# A minibinder on the DinB-like domain-containing protein of Deinococcus koreensis

The surface that this minibinder covers on its target, the DinB-like domain-containing protein of Deinococcus koreensis, spans helices and neighboring loops, mixing hydrophobic and charged side chains. All structures and binding effects described here are computed, not measured.

Target sequence: MPAPLPSGSPQVPGTRPDTGPAAALAHELGALEAHLRTRQADWQRPQPGRAWSPAQEAEHVILIGEAGRRAIRLLLSERELRPLPHVPGTLREGRRQAPEFAQPGEAGLAWGELETAWAAHRAALLELAAGVHDRPGRTLWHPFLGEIGAVAWLNSLTAHVRHHRELLEAGARA

Starting binder: QEEISASEYLYDLYNLLKMMMLDEDDSEEVSKATRLINRRLMKNFKKFIKSLFKNGGGRKFRF

Co-folded model of the target and the binder:
């Protein structure tokens, strides 16, 4: 009895769960959320060596994420984009600082308020991420990345979430 | 702090303001916490825009 050739190979290309920009974002949002749940005891206390409490850091993440979500919605829409200025002097060797427009409130949100706002933010951002794709000719200026499309904007939010999770984790160990 | 030009964010924030104004009809029943976040974003954006004009004077954008 000859052995049959393998057929119906489970190695069909193109199926990769847990990959792609939406999956990376979901992973980092989940990881940050898990960490935030460990910070209730010092939620509104300034972190050692940092000006912001965990509450303020989390609010900052939501502020940046909501700004980015709106930029991505605009990129995915049919609305006319206004050209953004390319202001010189933003690319310098050695020095980067985040803009200050995403400052959290002075006290930060109380835990219950943040948890509610976070859940809504996470859900809205993940819903948007599921349909994110680049559209020809649709870019917005990013101060560090230049003219980028919706996918790169989404990836910048993932990197931002990861960055602040790492800062919070370092602050927790101090 | 010199790598970020204040004017680079001006039109991004302008576009975001336009989107936020157009999005009020799309709001589901949003929580008070979510509304506080959205209003803080708008307040901070307005403050940021004002500081750009105060510090930069007549700086013009290139397209």
């Amino acid at each position: 009895m000859p052995a049959p050739l393998p057929s119906g190979s489970p190695q069909v290309p193109g199926t990769r769960p847990d990959t792609g920009p939406a999956a990376a974002l979901a992973h980092e949002l989940g990881a940050l959320e898990a960490h935030l749940r460990t910070r209730q005891a010092d939620w509104q206390r300034p972190q050692p060596g940092r000006a912001w409490s965990p509450a303020q850091e989390a609010e900052h993440v939501i502020l940046i994420g909501e700004a980015g979500r709106r930029a991505i919605r605009l990129l995915l829409s049919e609305r006319e984009l206004r050209p953004l200025p390319h202001v010189p002097g933003t690319l310098r060797e050695g020095r980067r600082q985040a803009p200050e427009f995403a400052q959290p409130g002075e006290a930060g949100l109380a835990w219950g308020e943040l948890e509610t706002a976070w859940a809504a933010h996470r859900a809205a951002l993940l819903e948007l991420a599921a349909g994110v794709h680049d559209r020809p000719g649709r870019t917005l200026w990013h101060p560090f990345l230049g003219e980028i499309g919706a996918v790169a904007w989404l990836n910048s939010l993932t990197a931002h979430v990861r960055h602040h999770r790492e800062l919070l984790e370092a602050g927790a160990r101090a | 702090q010199e790598e970020i030009s204040a004017s680079e964010y001006l039109y991004d924030l302008y576009n975001l303001l336009k989107m936020m104004m157009l999005d009020e009809d799309d709001s589901e029943e949003v929580s008070k916490a979510t509304r506080l976040i959205n209003r803080r974003l708008m307040k901070n954006f307005k403050k940021f825009i004002k500081s750009l004009f105060k510090n930069g004077g007549g700086r013009k954008f290139r397209f």

Initially, the binder's second helix supplies most contacts, through Ala33, Ile37, Asn38, Arg40, Leu41 and Asn44. Its first helix and C-terminal tail also reach the target. Each mutant carries one binder mutation and is compared with the baseline, the best design so far.

## The two helices and the N-terminus

Placed in the baseline, p.Tyr14Ile seems inconsequential for predicted binding. Neither side chain holds a lasting target contact from this first-helix position, which may explain the tolerance.

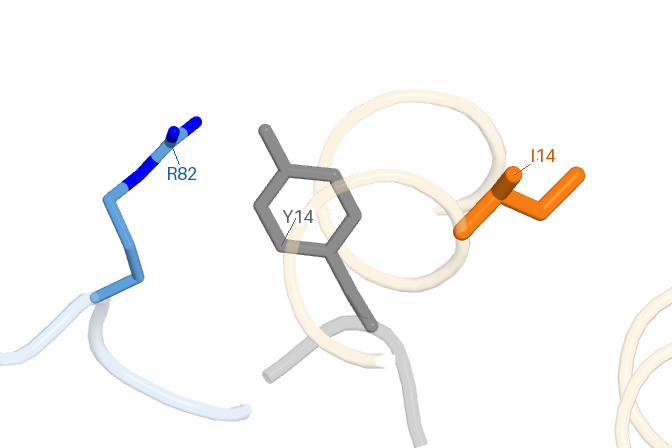
The p.Tyr14Ile site, with the old side chain gray, the new one orange and target Arg82 blue. Throughout, dashed lines are the polar contacts of just the one model drawn; the text follows the consensus of the predictions, so the two can differ.

For p.Arg40Glu, the computed verdict is a greatly impaired binder. Binder Arg40 forms a salt bridge with target Glu59 and rests against target Leu63 and Gly105, whereas the mutant cannot be placed reliably. Charge reversal probably turns attraction to Glu59 into repulsion.

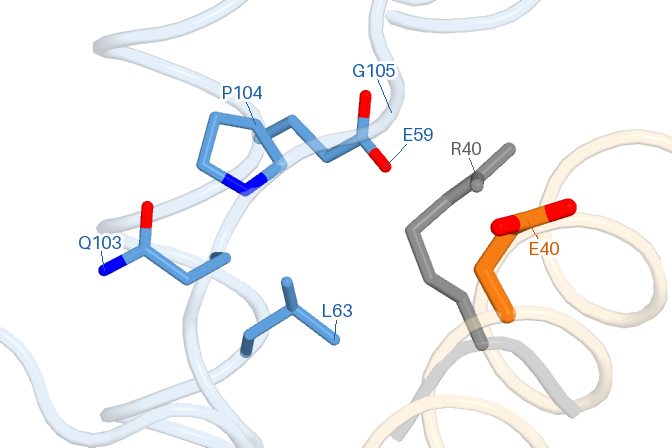
The p.Arg40Glu site with target Glu59, Leu63 and Gly105.

The predicted binding call for p.Glu8Asp is no change. This first-helix side chain shortens but keeps its charge, and neither form steadily engages the target.

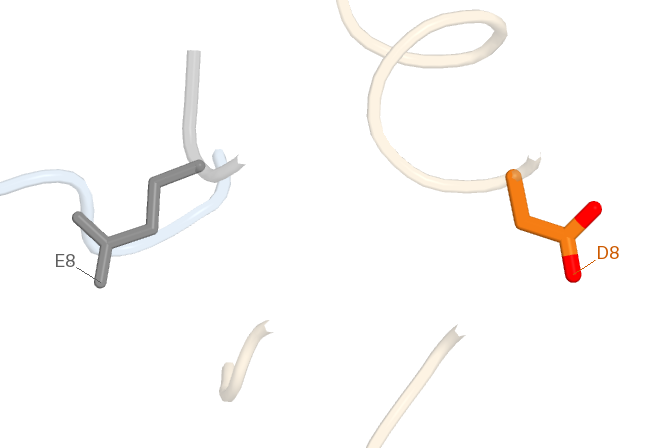
The p.Glu8Asp overlay, with no target residue close enough to draw.

In the model, p.Glu3Lys appears to make little difference to binding. This charge reversal falls in the N-terminal loop, where neither residue has a regular target partner.

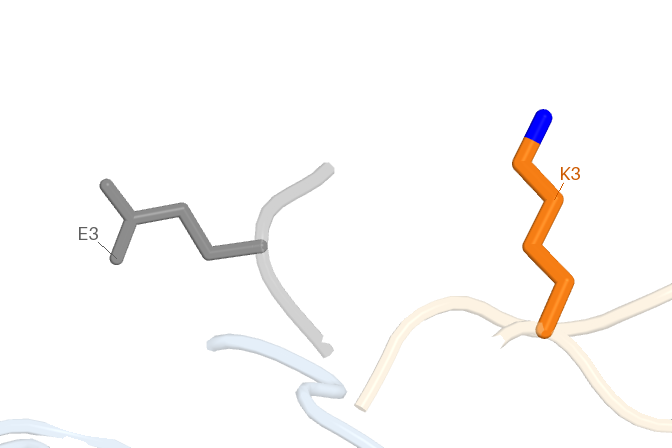
The p.Glu3Lys overlay, with no target residue in drawing range.

## The first helix and the target loop beside it

The predicted verdict on p.Tyr9Phe is an equivalent binder, so the starting design remains the baseline. Tyrosine has no persistent contact here, while phenylalanine, lacking the hydroxyl, meets target Pro85 without evident benefit.

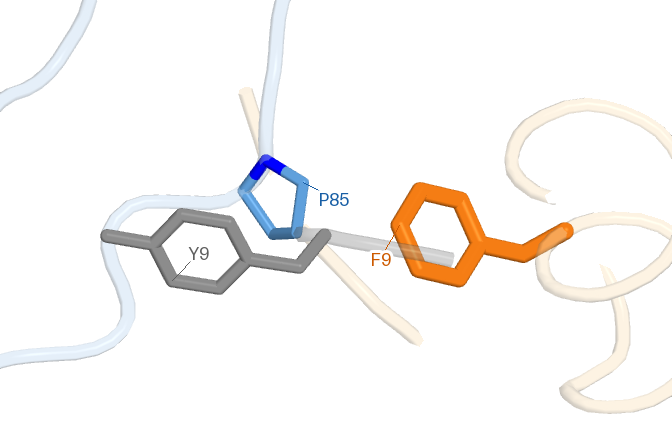
The p.Tyr9Phe overlay with target Pro85.

The binding call for p.Asp12Arg is a predicted gain, and this mutant becomes the baseline. Aspartate has no stable partner; arginine hydrogen-bonds to the backbone of target Pro83 and lies against target Arg82. The binder shifts, bringing its Ile4, Tyr9 and Leu16 against target Pro85, Leu84 and Leu140, respectively. These additions plausibly outweigh repulsion between the arginines.

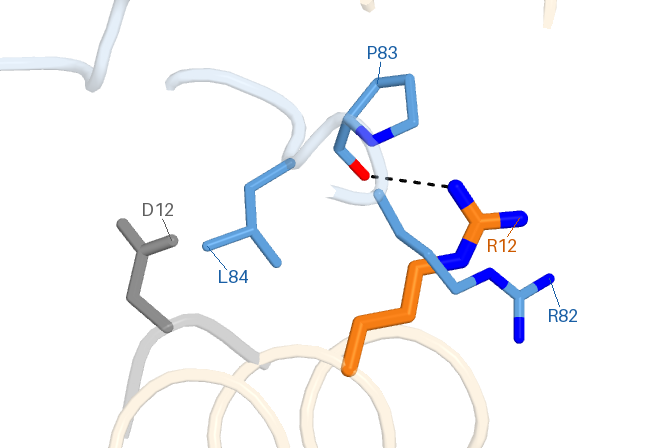
The p.Asp12Arg overlay with target Arg82, Pro83 and Leu84.

In this new baseline, p.Met19Ile seems unfavorable to predicted binding. Methionine rests on target Leu74, which the shorter, branched isoleucine only grazes. The binder moves, and its Leu16, Met20 and Glu24 lose contacts, suggesting a less well seated first helix.

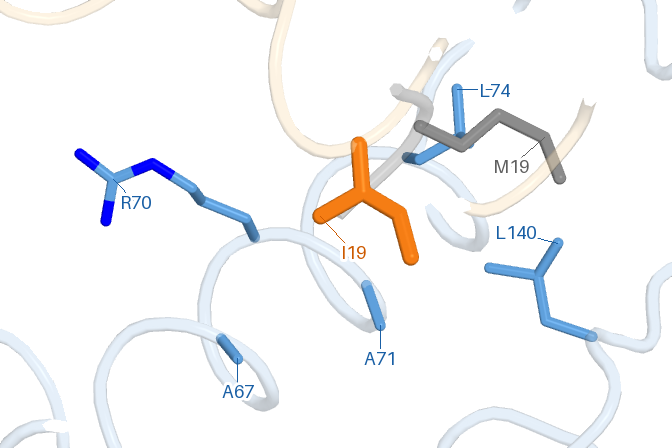
The p.Met19Ile overlay with target Arg70, Ala71, Leu74 and Leu140.

For p.Leu13Ile, the modelled verdict is an impaired binder. Leucine lies against target Leu84, but the mutant has no dependable placement. Since both residues are hydrophobic, branching near the helix backbone may be the difficulty.

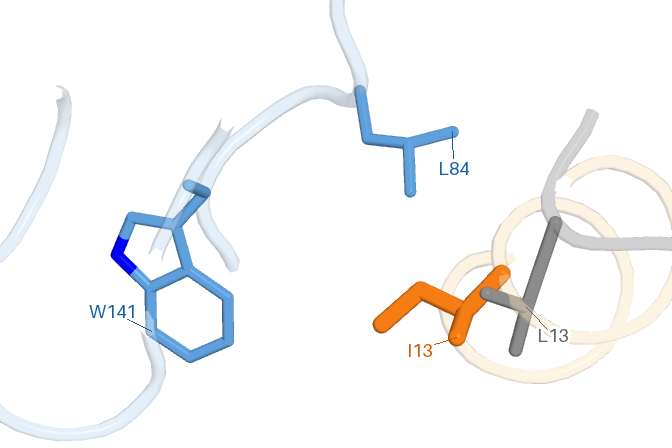
The p.Leu13Ile site with target Leu84 and Trp141.

The binding call for p.Met19Glu is a large predicted gain, and it joins p.Asp12Arg in the baseline. Glutamate trades contact with target Leu74 for a salt bridge to target Arg79, compensation that isoleucine cannot offer. As the binder resettles, some hydrophobic contacts lapse, but its Tyr9 hydrogen-bonds to the backbone of target Trp141 and its Glu2 backbone to target Arg82. The new charge pair probably favors this arrangement.

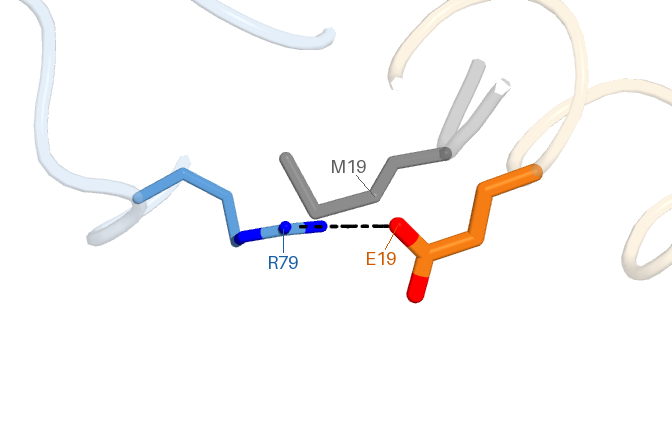
The p.Met19Glu overlay with target Arg79.

## The C-terminal tail

It seems that p.Phe61Val is strongly unfavorable to predicted binding. Binder Phe61 touches target Pro85 and Val87 in the starting design, but has no lasting contact in this baseline, and neither does valine. Although contacts appear elsewhere, binder Tyr9 releases target Trp141, suggesting an indirect effect.

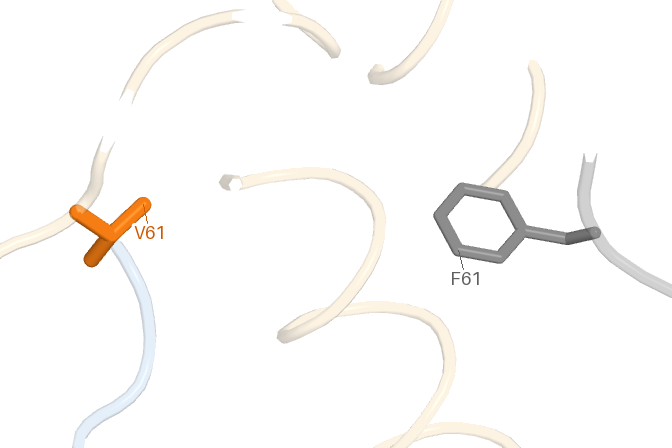
The p.Phe61Val overlay, with no target residue near enough to show.

The computed verdict on p.Arg62Pro is a severely impaired binder. Neither residue steadily touches the target, so local contacts do not explain this. Proline may constrain the tail; the binder shifts, and its Tyr9 and Leu10 leave target Trp141.

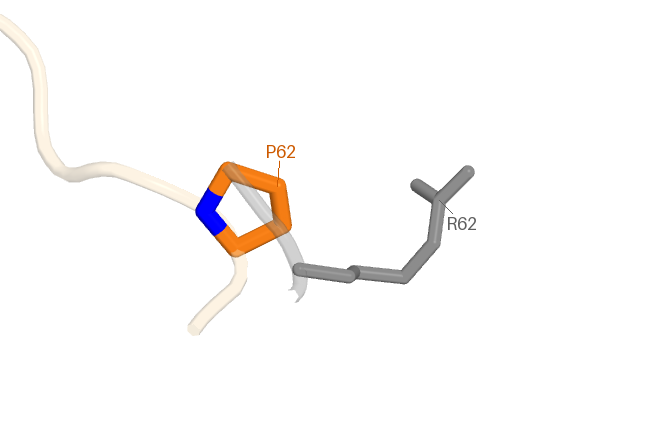
The p.Arg62Pro site, with no target residue in drawing range.

## The second helix against the target helices

The binding call for p.Ala33Gly is a large predicted loss. Alanine sits against target Glu113, whereas glycine only brushes that residue and target Leu109, Thr116 and Ala117. Removing the methyl group probably loosens both the fit and the helix, despite new salt bridges elsewhere.

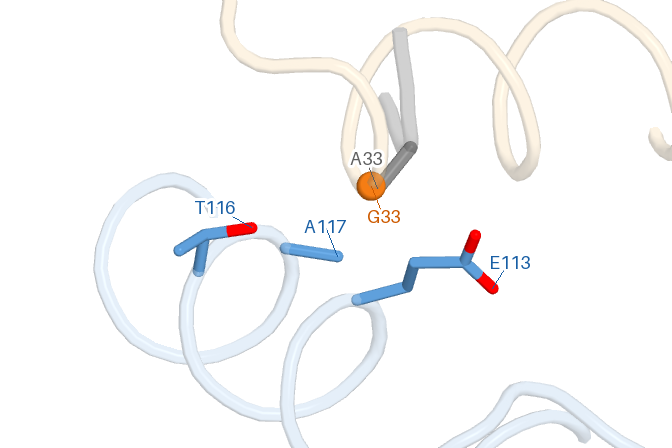
The p.Ala33Gly site with target Glu113, Thr116 and Ala117.

Placed in the baseline, p.Ile37Thr appears highly unfavorable to modelled binding. Isoleucine nestles among target Glu59, Ile62 and Leu109, while the mutant finds no reliable position. Threonine is presumably too small and polar for this largely hydrophobic patch.

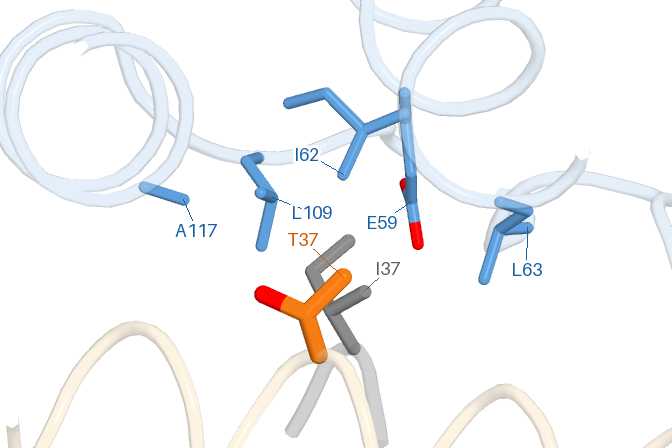
The p.Ile37Thr site with target Glu59, Ile62 and Leu109.

For p.Asn38Tyr, the predicted verdict is a much weaker binder. Asparagine hydrogen-bonds to target Arg70; tyrosine instead bonds to target Arg69 and leans on target Glu66. The bulky ring seems to displace the binder, whose Glu2 and Tyr9 lose their hydrogen bonds.

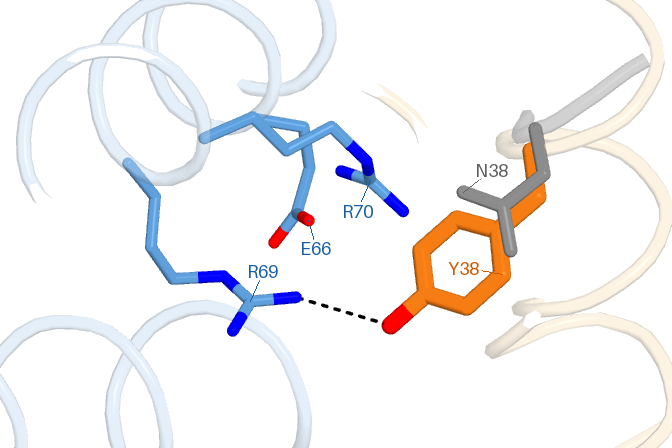
The p.Asn38Tyr site with target Glu66, Arg69 and Arg70.

The computed binding call for p.Ile37Arg is a large loss. Isoleucine's fit against target Ile62 and Leu109 gives way to an uncertain placement. Although target Glu59 offers an opposite charge, this result and the threonine mutant together suggest a need for hydrophobic packing.

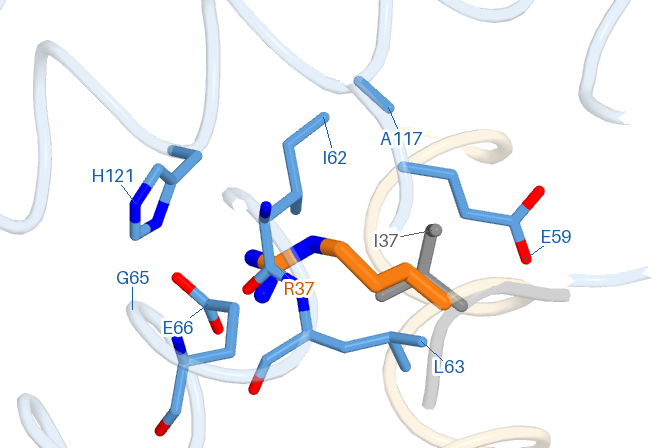
The p.Ile37Arg mutant laid onto the baseline pose, with target Glu59, Ile62, Leu63 and Glu66.

## The first helix and the surface around target Trp141

It seems that p.Asp26Ser is unfavorable to predicted binding. Neither residue keeps a target contact, leaving the cause unclear, although binder Tyr9 and Leu10 again part from target Trp141.

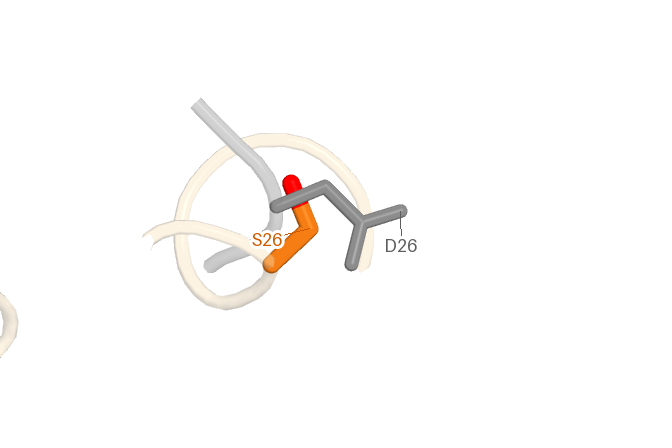
The p.Asp26Ser site, with no target residue close enough to draw.

The modelled verdict on p.Tyr9Val is an impaired binder. Tyrosine now lies against target Pro83, Leu84 and Trp141 and bonds to the Trp141 backbone, while valine reaches only target Pro85. The ring, the hydroxyl or both may matter; the tolerated phenylalanine belongs to a baseline without these contacts.

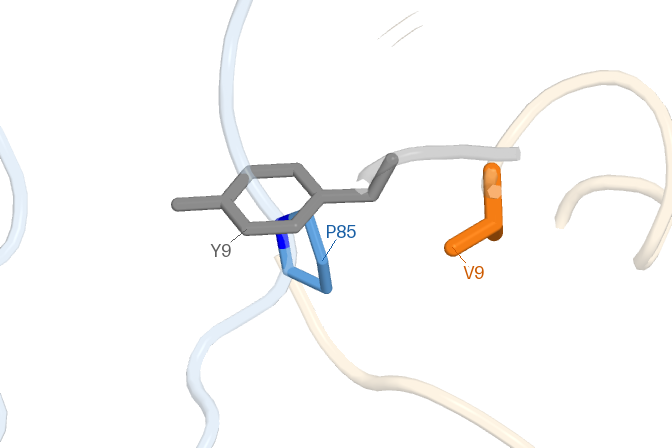
The p.Tyr9Val overlay with target Pro85.

The predicted binding call for p.Phe48Arg is no change, and the baseline is retained. On the second helix, phenylalanine contacts target Gly94, Gln97, Ala98, Phe101 and Trp141, whereas arginine meets target Glu100. The binder shifts, and new contacts from its Tyr9, Arg12 and Leu13 may offset those lost.

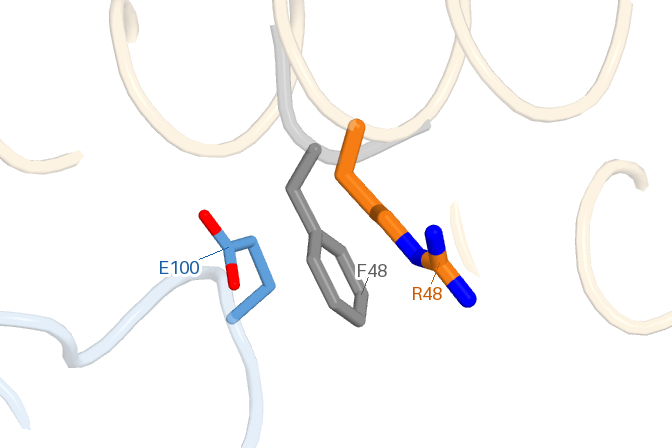
The p.Phe48Arg overlay with target Glu100.

## The interface as a whole

The best design carries p.Asp12Arg and p.Met19Glu. It is predicted to bind far better than the starting binder, with a confidently modelled interface.

Final binder: QEEISASEYLYRLYNLLKEMMLDEDDSEEVSKATRLINRRLMKNFKKFIKSLFKNGGGRKFRF

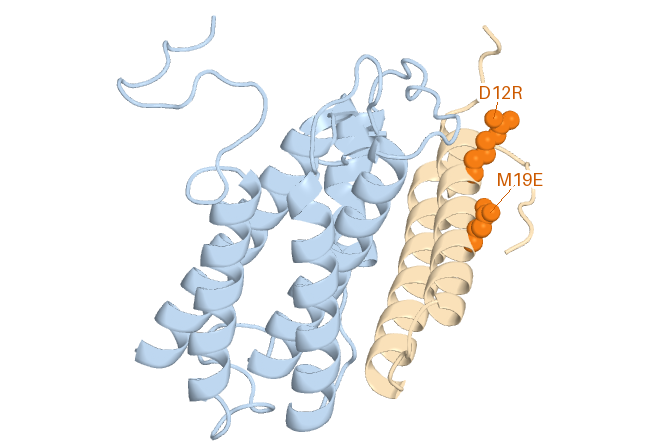
The final complex, with the target pale blue, the binder pale orange and the side chains from p.Asp12Arg and p.Met19Glu as orange spheres.

On the binder's first helix, the predictions favor an acid at position 19 to pair with target Arg79, arginine at 12 beside the target loop, and tyrosine at 9 against target Trp141. Leucine is preferred at 13, where it now meets target Leu140.

On the second helix, they favor alanine at 33, hydrophobic isoleucine at 37, a compact hydrogen-bonding residue at 38 for target Arg70, and a positive charge at 40 for target Glu59. Binder positions 3, 8, 14 and 48 tolerate the substitutions tried.

The predictions disfavor β-branched residues at binder positions 9, 13 and 19, glycine at 33, polar or charged residues at 37, a bulky ring at 38 and an acid at 40. They also favor keeping binder Asp26, Phe61 and Arg62, since a residue without a steady target contact is not necessarily free to change.